Client: My target is an isoleucine--tRNA ligase from a marine sediment metagenome, possibly a single domain: MPGYVVSSEGNYAVAVPTEISPELASEGMAREIVHRLQIMRRSAGFDIADYIVTYYQGEAYVRQVMEEFADYIKQETLSKELVEGVPEEDVFTESHKLGGYDILLGVRKGAVY

The starting design is an antibody Fv: VH: EVKLVESEGGLVQPGSSMKFSCTASGFTFSDYDMAWVRQVPGKGLEWVANINVNGSKKDYLDSLKSRFIISRDNAKNILYLQMSSLKSEDTATYYCARDEYRYPMDYWGQGTTLTVSS VL: DIVMTQSQKFMSTSVGDRVSVTCKASQNIKNFLAWYQQKPGQSPKALIYSASRRQSGVPDRFTGSGSGTDFTLTINNVQSEDLAYFCQQLGSTMYTFGGGTKLEIK

In silico complex, binder last:
């Protein structure tokens, strides 16, 4: 659930530092990314149970979160894969600022035979 | 604090129309899908409709889609439910809720009661 | 339409007990299930998402389990409040709720 009652606060996970908070902040960022991807699936008109391919491009912290929480993000968004990079023009994309970090996200239907 | 406040309910006759509004504060309204859910007194919850962040996608309970219209005004942070051709079975408490597409609705209003009676 | 069935509408229990509330879906909804708690006169509050994950601030005594069509909310150490519990499927665009289970606490 991106049902944290707090605003997305990931912008200090890198800057604060240090030990006690970073894991909690990065879990929060992963949940916020999942939240945005779910909204994008609906906006792109996908069926609620469609499998997708998710694209992302962002700063090093964003990349780290996507890698660390890859299994969680894939499971929650029904992503068959997470692909770093700017996708082809026919992929539904949105730019977001999450916790002070810029991220480009994209979603397309995955092939399911 | 996230806050959702539904407009005042009422008593109306069958066949009437009514429009509820829900004013949102404490979050960026245009970043969230929204929903209406209703509850008949003493009974369970019934999902009514959802609307995505910009209003381009709307989904309705099949039995209601010919009579109910969900809409939103992102400039004013208001969610709407337009109800027409009201029937006695539409009597319920109506909740405005923040919709999380495949996730539970995490914030709900206090509810507003519609009574449809002769 | 996906029908959600909570076969027990009422359950009697006692403070401190362990109780299991069940919910069955008419078709496979994977883990796209939520549980809500509702107190009399109040709006629902989300407890569990994705069948087994707790919402922020929800105590560990609430545990969700199951997948596919059969789901369980386990409540350990039942408290002294009369509460209702509802499941909700989120596996289709028609978000349907179960009929609810009310706990009667002694």

How does it sit?

Consultant: The structures and outcomes I describe are computed predictions, plausible but unverified by measurement. H: and L: mark the binder's heavy and light chains, each numbered sequentially; target residues have no prefix.

H:D33, H:D59 and H:D99 form salt bridges with R42. In CDR-H3, H:Y101 lies against Q38, R42 and I48, while H:R102 reaches I48 and L78 and comes near the similarly charged R41. CDR-H1 meets H35 and R36 on a target helix. H:Y103, L:S50 and L:R53 make polar contacts with E76.

Client: H:V53 rests against I39. Would V to S at position H:53 help or hurt the interaction?

Consultant: Hurt, by the prediction. The variant has no reliable placement on the target. Valine probably covers the hydrophobic I39 in a way that small, polar serine cannot.

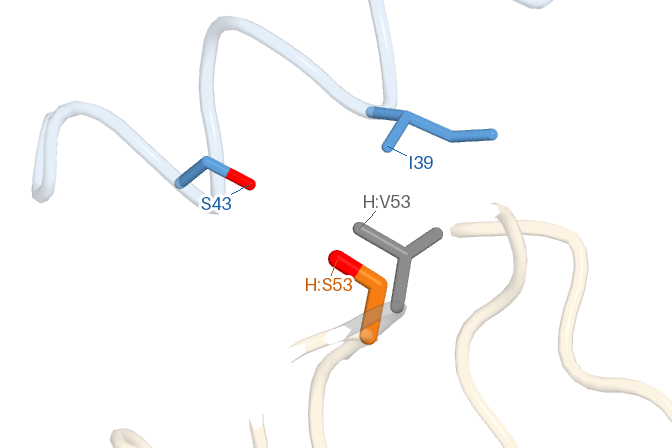
V to S at position H:53 near I39 and S43, with the old side chain gray, the new one orange and target residues blue. Here and below, any dashes link polar atoms that lie close in one sampled model; the text counts only contacts that most of the models share.

Client: L:S50 hydrogen-bonds to E76. How does S to A at position L:50 change affinity?

Consultant: Predicted affinity stays about the same, so the starting design remains the baseline. Alanine lacks the hydroxyl and makes no lasting contact, but E76 has other partners, which may make this bond dispensable.

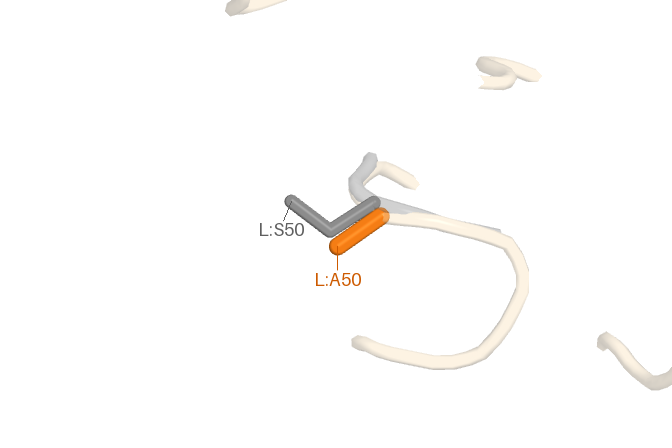
S to A at position L:50, with the old binder overlaid on the new pose.

Client: L:Q55, in CDR-L2, has no consistent target contact. Give a verdict on Q to L at position L:55: tighter, looser or the same?

Consultant: Much tighter, as modelled, and this becomes the baseline. Leucine makes no consistent contact either. Elsewhere, framework residue L:Y49 gains a hydrogen bond to E76, and H:D99 loses its bridge to R42. The effect may be indirect; the contacts don't explain its size.

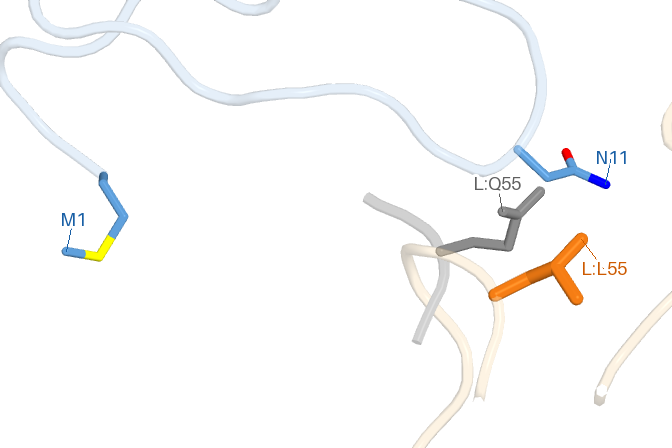
Q to L at position L:55, with target residues M1 and N11.

Client: H:E100 hydrogen-bonds to H35 and leans on Q38. Could you tell me whether E to Y at position H:100 improves affinity?

Consultant: No, predicted affinity drops. Tyrosine lies against H35 without the hydrogen bond or the Q38 contact. The partners of R42 also reshuffle, with H:D99 regaining its bridge and H:D59 losing its own. A carboxylate seems to suit this histidine better than a bulky ring.

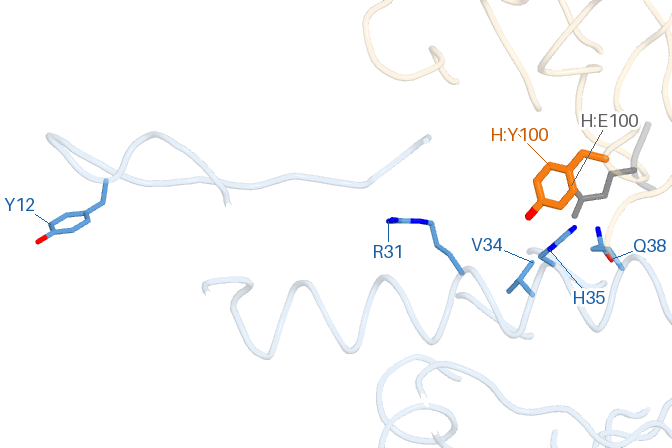
E to Y at position H:100, with target residues including V34, H35 and Q38.

Client: H:I51 grazes R42, L:F32 covers A49 and L78, and L:L55 has no regular target partner. Would I to D at position H:51, F to V at position L:32 and L to N at position L:55 together help or hurt?

Consultant: They are predicted to hurt badly, leaving no dependable binding arrangement. Each removes hydrophobic bulk, which could weaken target packing or loop support, but the blame can't be divided.

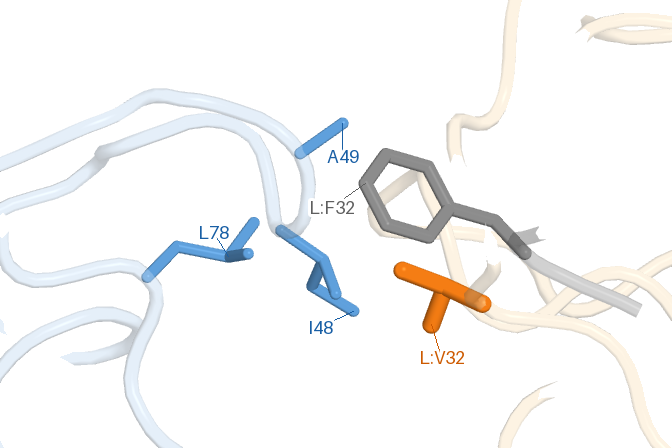
F to V at position L:32, with target residues I48, A49 and L78.

Client: H:Y101 now touches R41, R42 and I48 and hydrogen-bonds to the F46 backbone. How does Y to W at position H:101 change affinity?

Consultant: It is expected to raise it, and the substitution joins the baseline. Tryptophan gives up the hydrogen bond but spreads across R41, R42, F46, D47 and I48. Its broader ring probably compensates for that bond and for packing lost between H:Y103 and Q38 and between L:Y95 and I48.

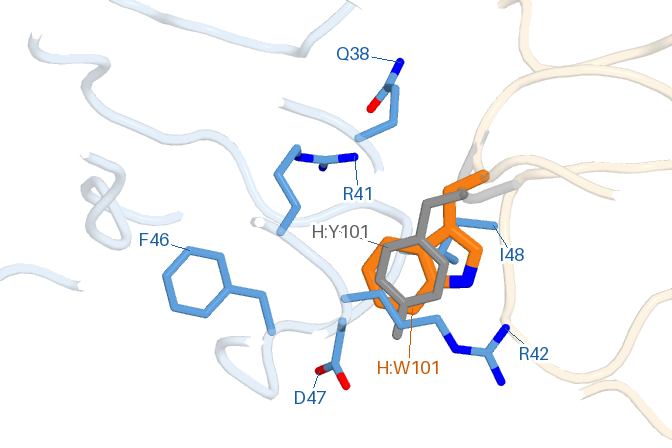
Y to W at position H:101, with target residues including R41, R42, F46, D47 and I48.

Client: L:L90, in CDR-L3, just brushes I48. What is the verdict on L to P at position L:90: tighter, looser or the same?

Consultant: Far looser, in the prediction. Proline does settle against I48, but the binder shifts, and although R42 gains some contacts, it loses H:N50 and H:K57. Proline's constrained backbone may reshape the loop at a cost to the wider interface.

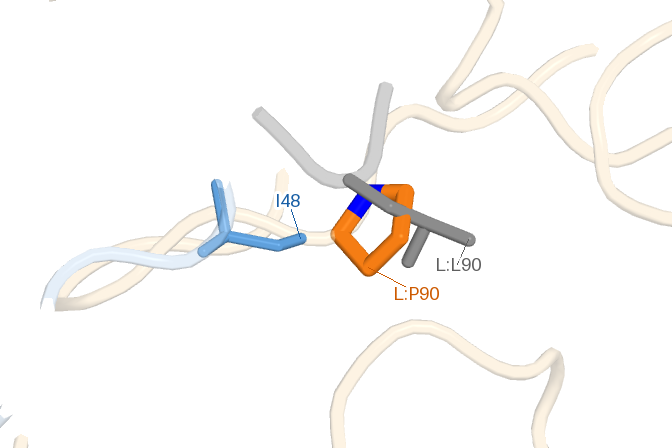
L to P at position L:90 near I48, with the old binder overlaid on the new pose.

Client: H:E100 engages H35 and Q38, H:W101 covers the patch around R42 and I48, and L:K30 skims Y51. Does combining E to Y at position H:100, W to D at position H:101 and K to Y at position L:30 improve affinity?

Consultant: No, computed affinity falls steeply, and no convincing complex emerges. The H:100 substitution is already unfavorable alone, and aspartate offers little of tryptophan's packing surface. Both may contribute, though this variant isolates none of the three.

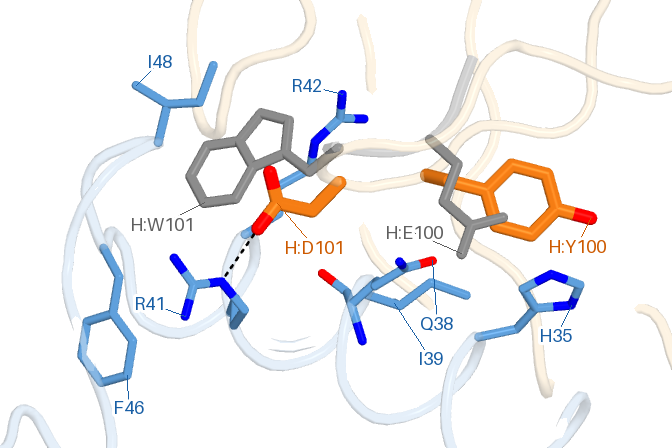
W to D at position H:101 and E to Y at position H:100, with target residues including H35, R42 and I48.

Client: H:D59, in CDR-H2, forms a salt bridge with R42. Would D to Y at position H:59 help or hurt?

Consultant: Hurt, as modelled. Tyrosine hardly reaches R42, and the binder moves. H:D99 picks up a bridge to R42, but H:N50 and H:K57 let go, and H:R102 approaches the positive R41. A neutral ring apparently cannot replace this negative charge.

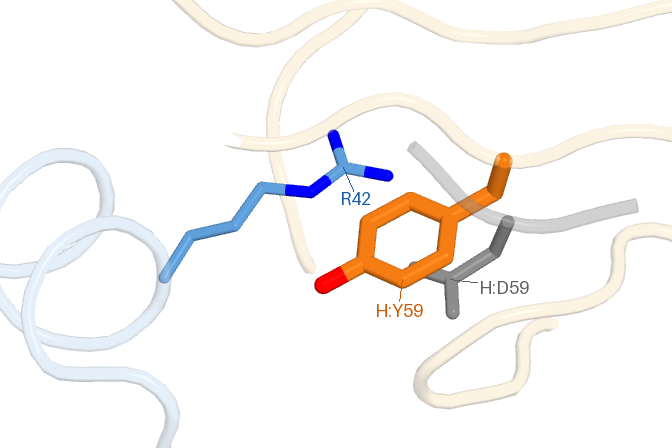
D to Y at position H:59, with target residue R42.

Client: H:Y103 and L:Y49 both hydrogen-bond to E76, H:Y103 also touches V34, and L:S92 grazes I48. How do Y to S at position H:103, Y to F at position L:49 and S to R at position L:92 change affinity?

Consultant: They are predicted to lower it greatly. H:S103 keeps no stable contact, L:F49 only brushes E76, and L:R92 remains marginal at I48. H:R102 also loses its bond to the Q75 backbone. Taking two hydroxyl donors from E76 is a plausible cause, though the substitutions aren't separated.

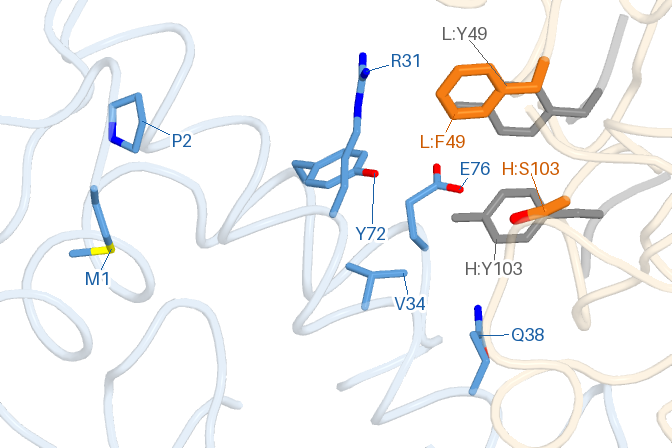
Y to S at position H:103 and Y to F at position L:49, with target residues including V34 and E76.

Client: H:R102 touches Q38 and L78 and bonds to the Q75 backbone. H:P104 has no persistent contact, and L:T93 skims I48. Your verdict on R to H at position H:102, P to I at position H:104 and T to L at position L:93?

Consultant: Much looser, by the prediction, with no trustworthy placement. Histidine lacks arginine's reach, and losing proline could alter the shape of CDR-H3, but this variant alone can't identify the cause.

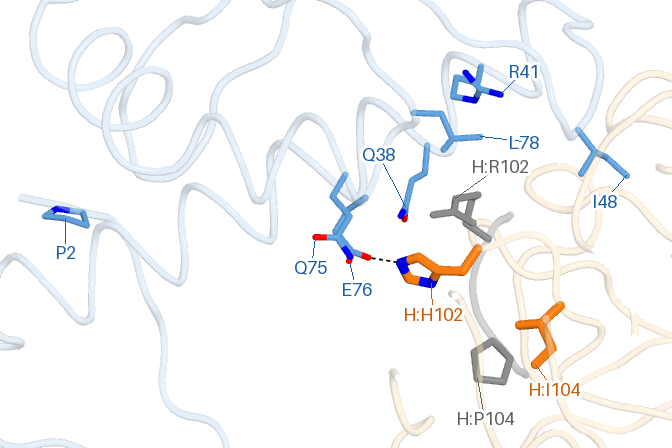
R to H at position H:102 and P to I at position H:104, with target residues including Q38, Q75 and L78.

Client: Could you tell me whether P to I at position H:104 alone improves affinity, given that the proline has no steady target partner?

Consultant: No, predicted affinity drops sharply, and the binder again finds no clear position. This substitution could therefore account for the previous result. Proline probably holds CDR-H3 in the shape its neighbors need to reach the target.

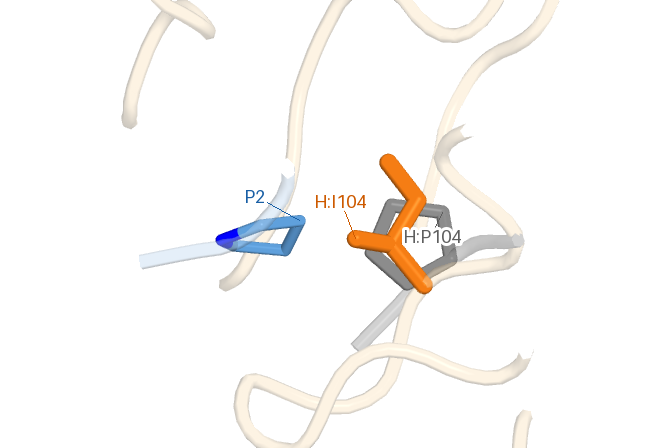
P to I at position H:104 near target residue P2, with the variant overlaid on the earlier design's pose.

Client: H:D99 now lacks a lasting contact, H:W101 covers R41, R42 and F46 through I48, and H:R102 meets Q38, Q75 and L78. Would D to Q at position H:99, W to Y at position H:101 and R to Y at position H:102 help or hurt?

Consultant: Help, the prediction says, and all three enter the baseline. The binder repositions. H:Y101 lies against Q38, R41, R42, D47 and I48 and hydrogen-bonds to the F46 and I48 backbones. H:Y102 rests on Q38, E76 and L78, while H:Q99 has no regular partner. The light chain gains too: L:F32 reaches I48, L:R53 bridges to E76, and L:S92 bonds to D47, though some heavy-chain packing is lost.

A neutral ring at H:102 may suit a partly hydrophobic site near R41, but it can't be credited separately.

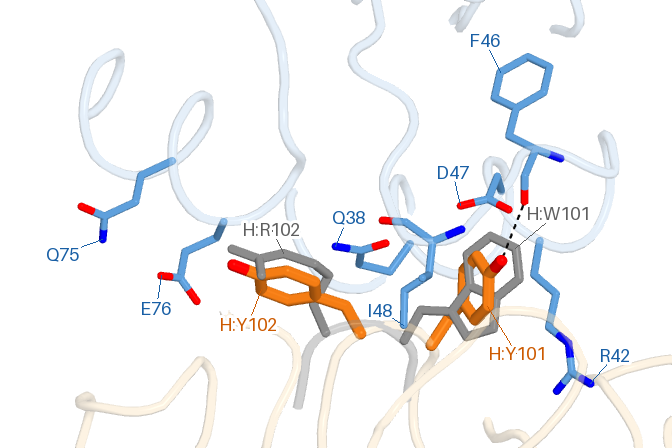
W to Y at position H:101 and R to Y at position H:102, with target residues including Q38, R42, I48 and E76.

Client: H:Y101 now has that broad footprint and those backbone bonds. Is binding tighter, looser or the same with Y to P at position H:101?

Consultant: Far looser, as computed, without a credible bound arrangement. Proline lacks the aromatic surface that tyrosine and tryptophan share, cannot donate a hydrogen bond, and may distort the loop.

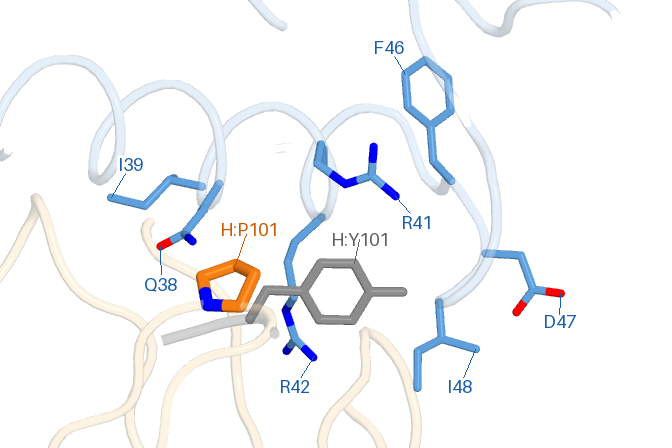
Y to P at position H:101, with target residues including R41, R42, F46 and I48.

Client: H:D31 bridges to R36, bonds through its backbone to H35, and sits near the negative E32. Does D to N at position H:31 improve affinity?

Consultant: No, predicted affinity is about steady, and the baseline keeps aspartate. Asparagine retains the backbone bond and hydrogen-bonds to R36. Losing the salt bridge may be balanced by relieving repulsion from E32.

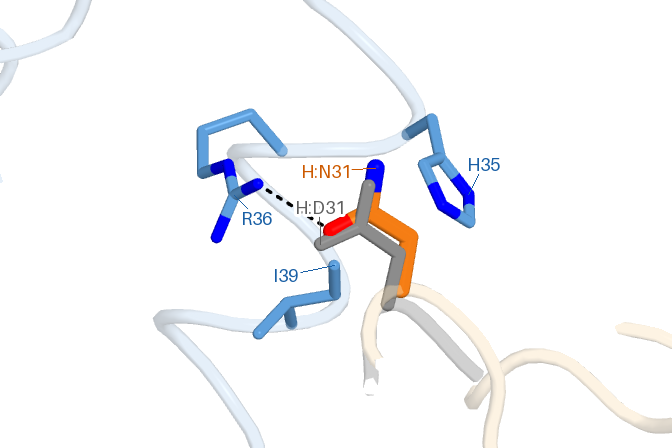
D to N at position H:31, with target residues H35, R36 and I39.

Client: H:Y102 rests on Q38, E76 and L78. Would Y to K at position H:102 help or hurt?

Consultant: It is expected to hurt a great deal. Lysine touches I48 and L78 but leaves Q38 and E76, and H:Y101 also loses Q38. Earlier baselines accommodate arginine here, so charge alone is an incomplete explanation. The site may prefer a broad, flat group, which arginine and tyrosine both offer.

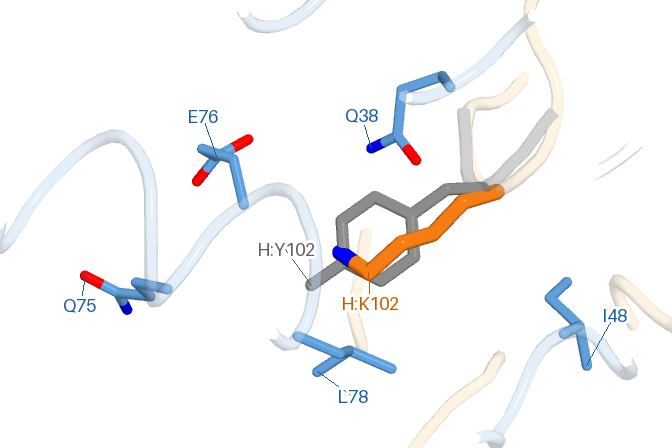
Y to K at position H:102, with target residues including Q38, I48, E76 and L78.

Client: H:D33 bridges to R42, L:F32 covers I48, A49 and L78, and L:G91 brushes I48. How do D to Y at position H:33, F to S at position L:32 and G to N at position L:91 change affinity?

Consultant: They lower predicted affinity severely, and the binder's placement becomes uncertain. Losing a salt bridge and a hydrophobic cover together could explain it, and asparagine might crowd the space glycine leaves. Their individual shares are unknown.

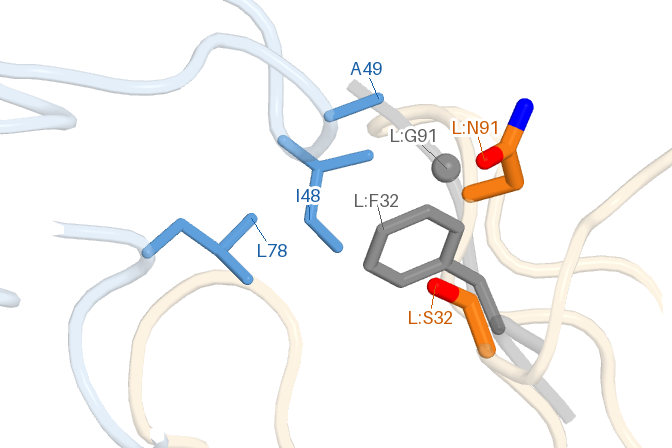
F to S at position L:32 and G to N at position L:91 near I48, A49 and L78, with the variant overlaid on the earlier design's pose.

Client: H:Y32 lies against H35. Give a verdict on Y to H at position H:32: tighter, looser or the same?

Consultant: Much looser, as modelled. The new histidine still lies against H35, so the contacts don't explain the drop. Its smaller, more polar ring may support the surrounding loops less well.

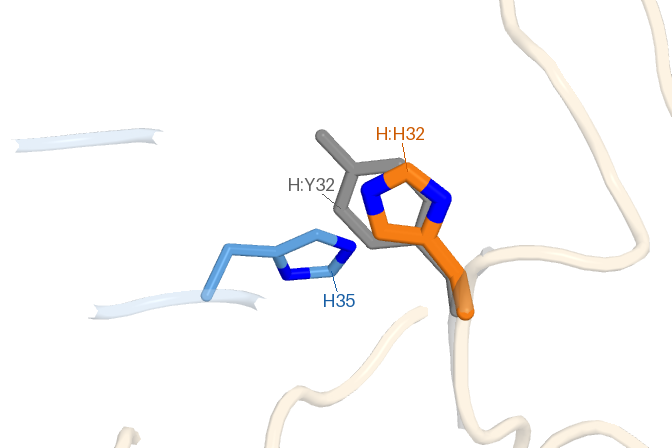
Y to H at position H:32 near target residue H35, with the old binder overlaid on the new pose.

Client: Which design is best overall?

Consultant: The current baseline, predicted to bind far better than the start and with a confidently modelled interface. It carries Q to L at position L:55, D to Q at position H:99 and R to Y at position H:102, while H:101 is back to its original tyrosine. Its sequence is: VH: EVKLVESEGGLVQPGSSMKFSCTASGFTFSDYDMAWVRQVPGKGLEWVANINVNGSKKDYLDSLKSRFIISRDNAKNILYLQMSSLKSEDTATYYCARQEYYYPMDYWGQGTTLTVSS VL: DIVMTQSQKFMSTSVGDRVSVTCKASQNIKNFLAWYQQKPGQSPKALIYSASRRLSGVPDRFTGSGSGTDFTLTINNVQSEDLAYFCQQLGSTMYTFGGGTKLEIK

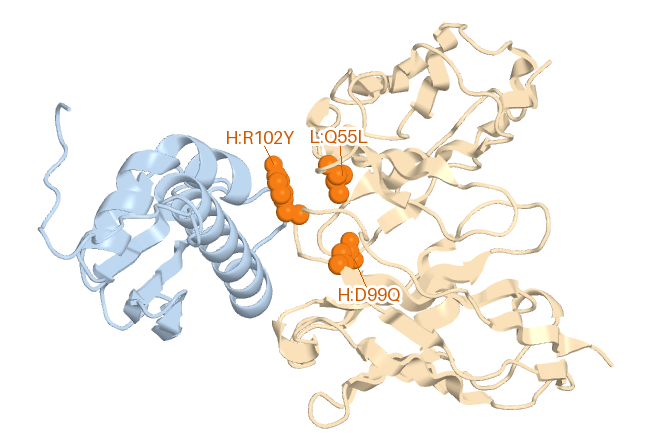
The whole final complex, with the target pale blue, the binder pale orange and side chains that differ from the start as orange spheres.

Client: What does this target want from a binder?

Consultant: The predictions favor an aromatic center: tyrosine or tryptophan at H:101 against R41, R42 and I48, with H:Y102 and L:F32 around L78. Around that center, they favor acids at H:33 and H:59 for R42, glutamate at H:100 and tyrosine at H:32 for H35, and hydrophobic valine at H:53 for I39. Tyrosines at H:103 and L:49 supply hydrogen bonds to E76. The evidence for those two, and for H:33, L:32 and glutamine at H:99, comes only from combined substitutions.

They also favor L:L55 and H:P104, although neither holds the target directly. L:50 and H:31 tolerate mild changes. The things to avoid are proline at H:101 or L:90, lysine at H:102, smaller replacements for the interface rings, and tyrosine in place of the acids facing R42 and H35.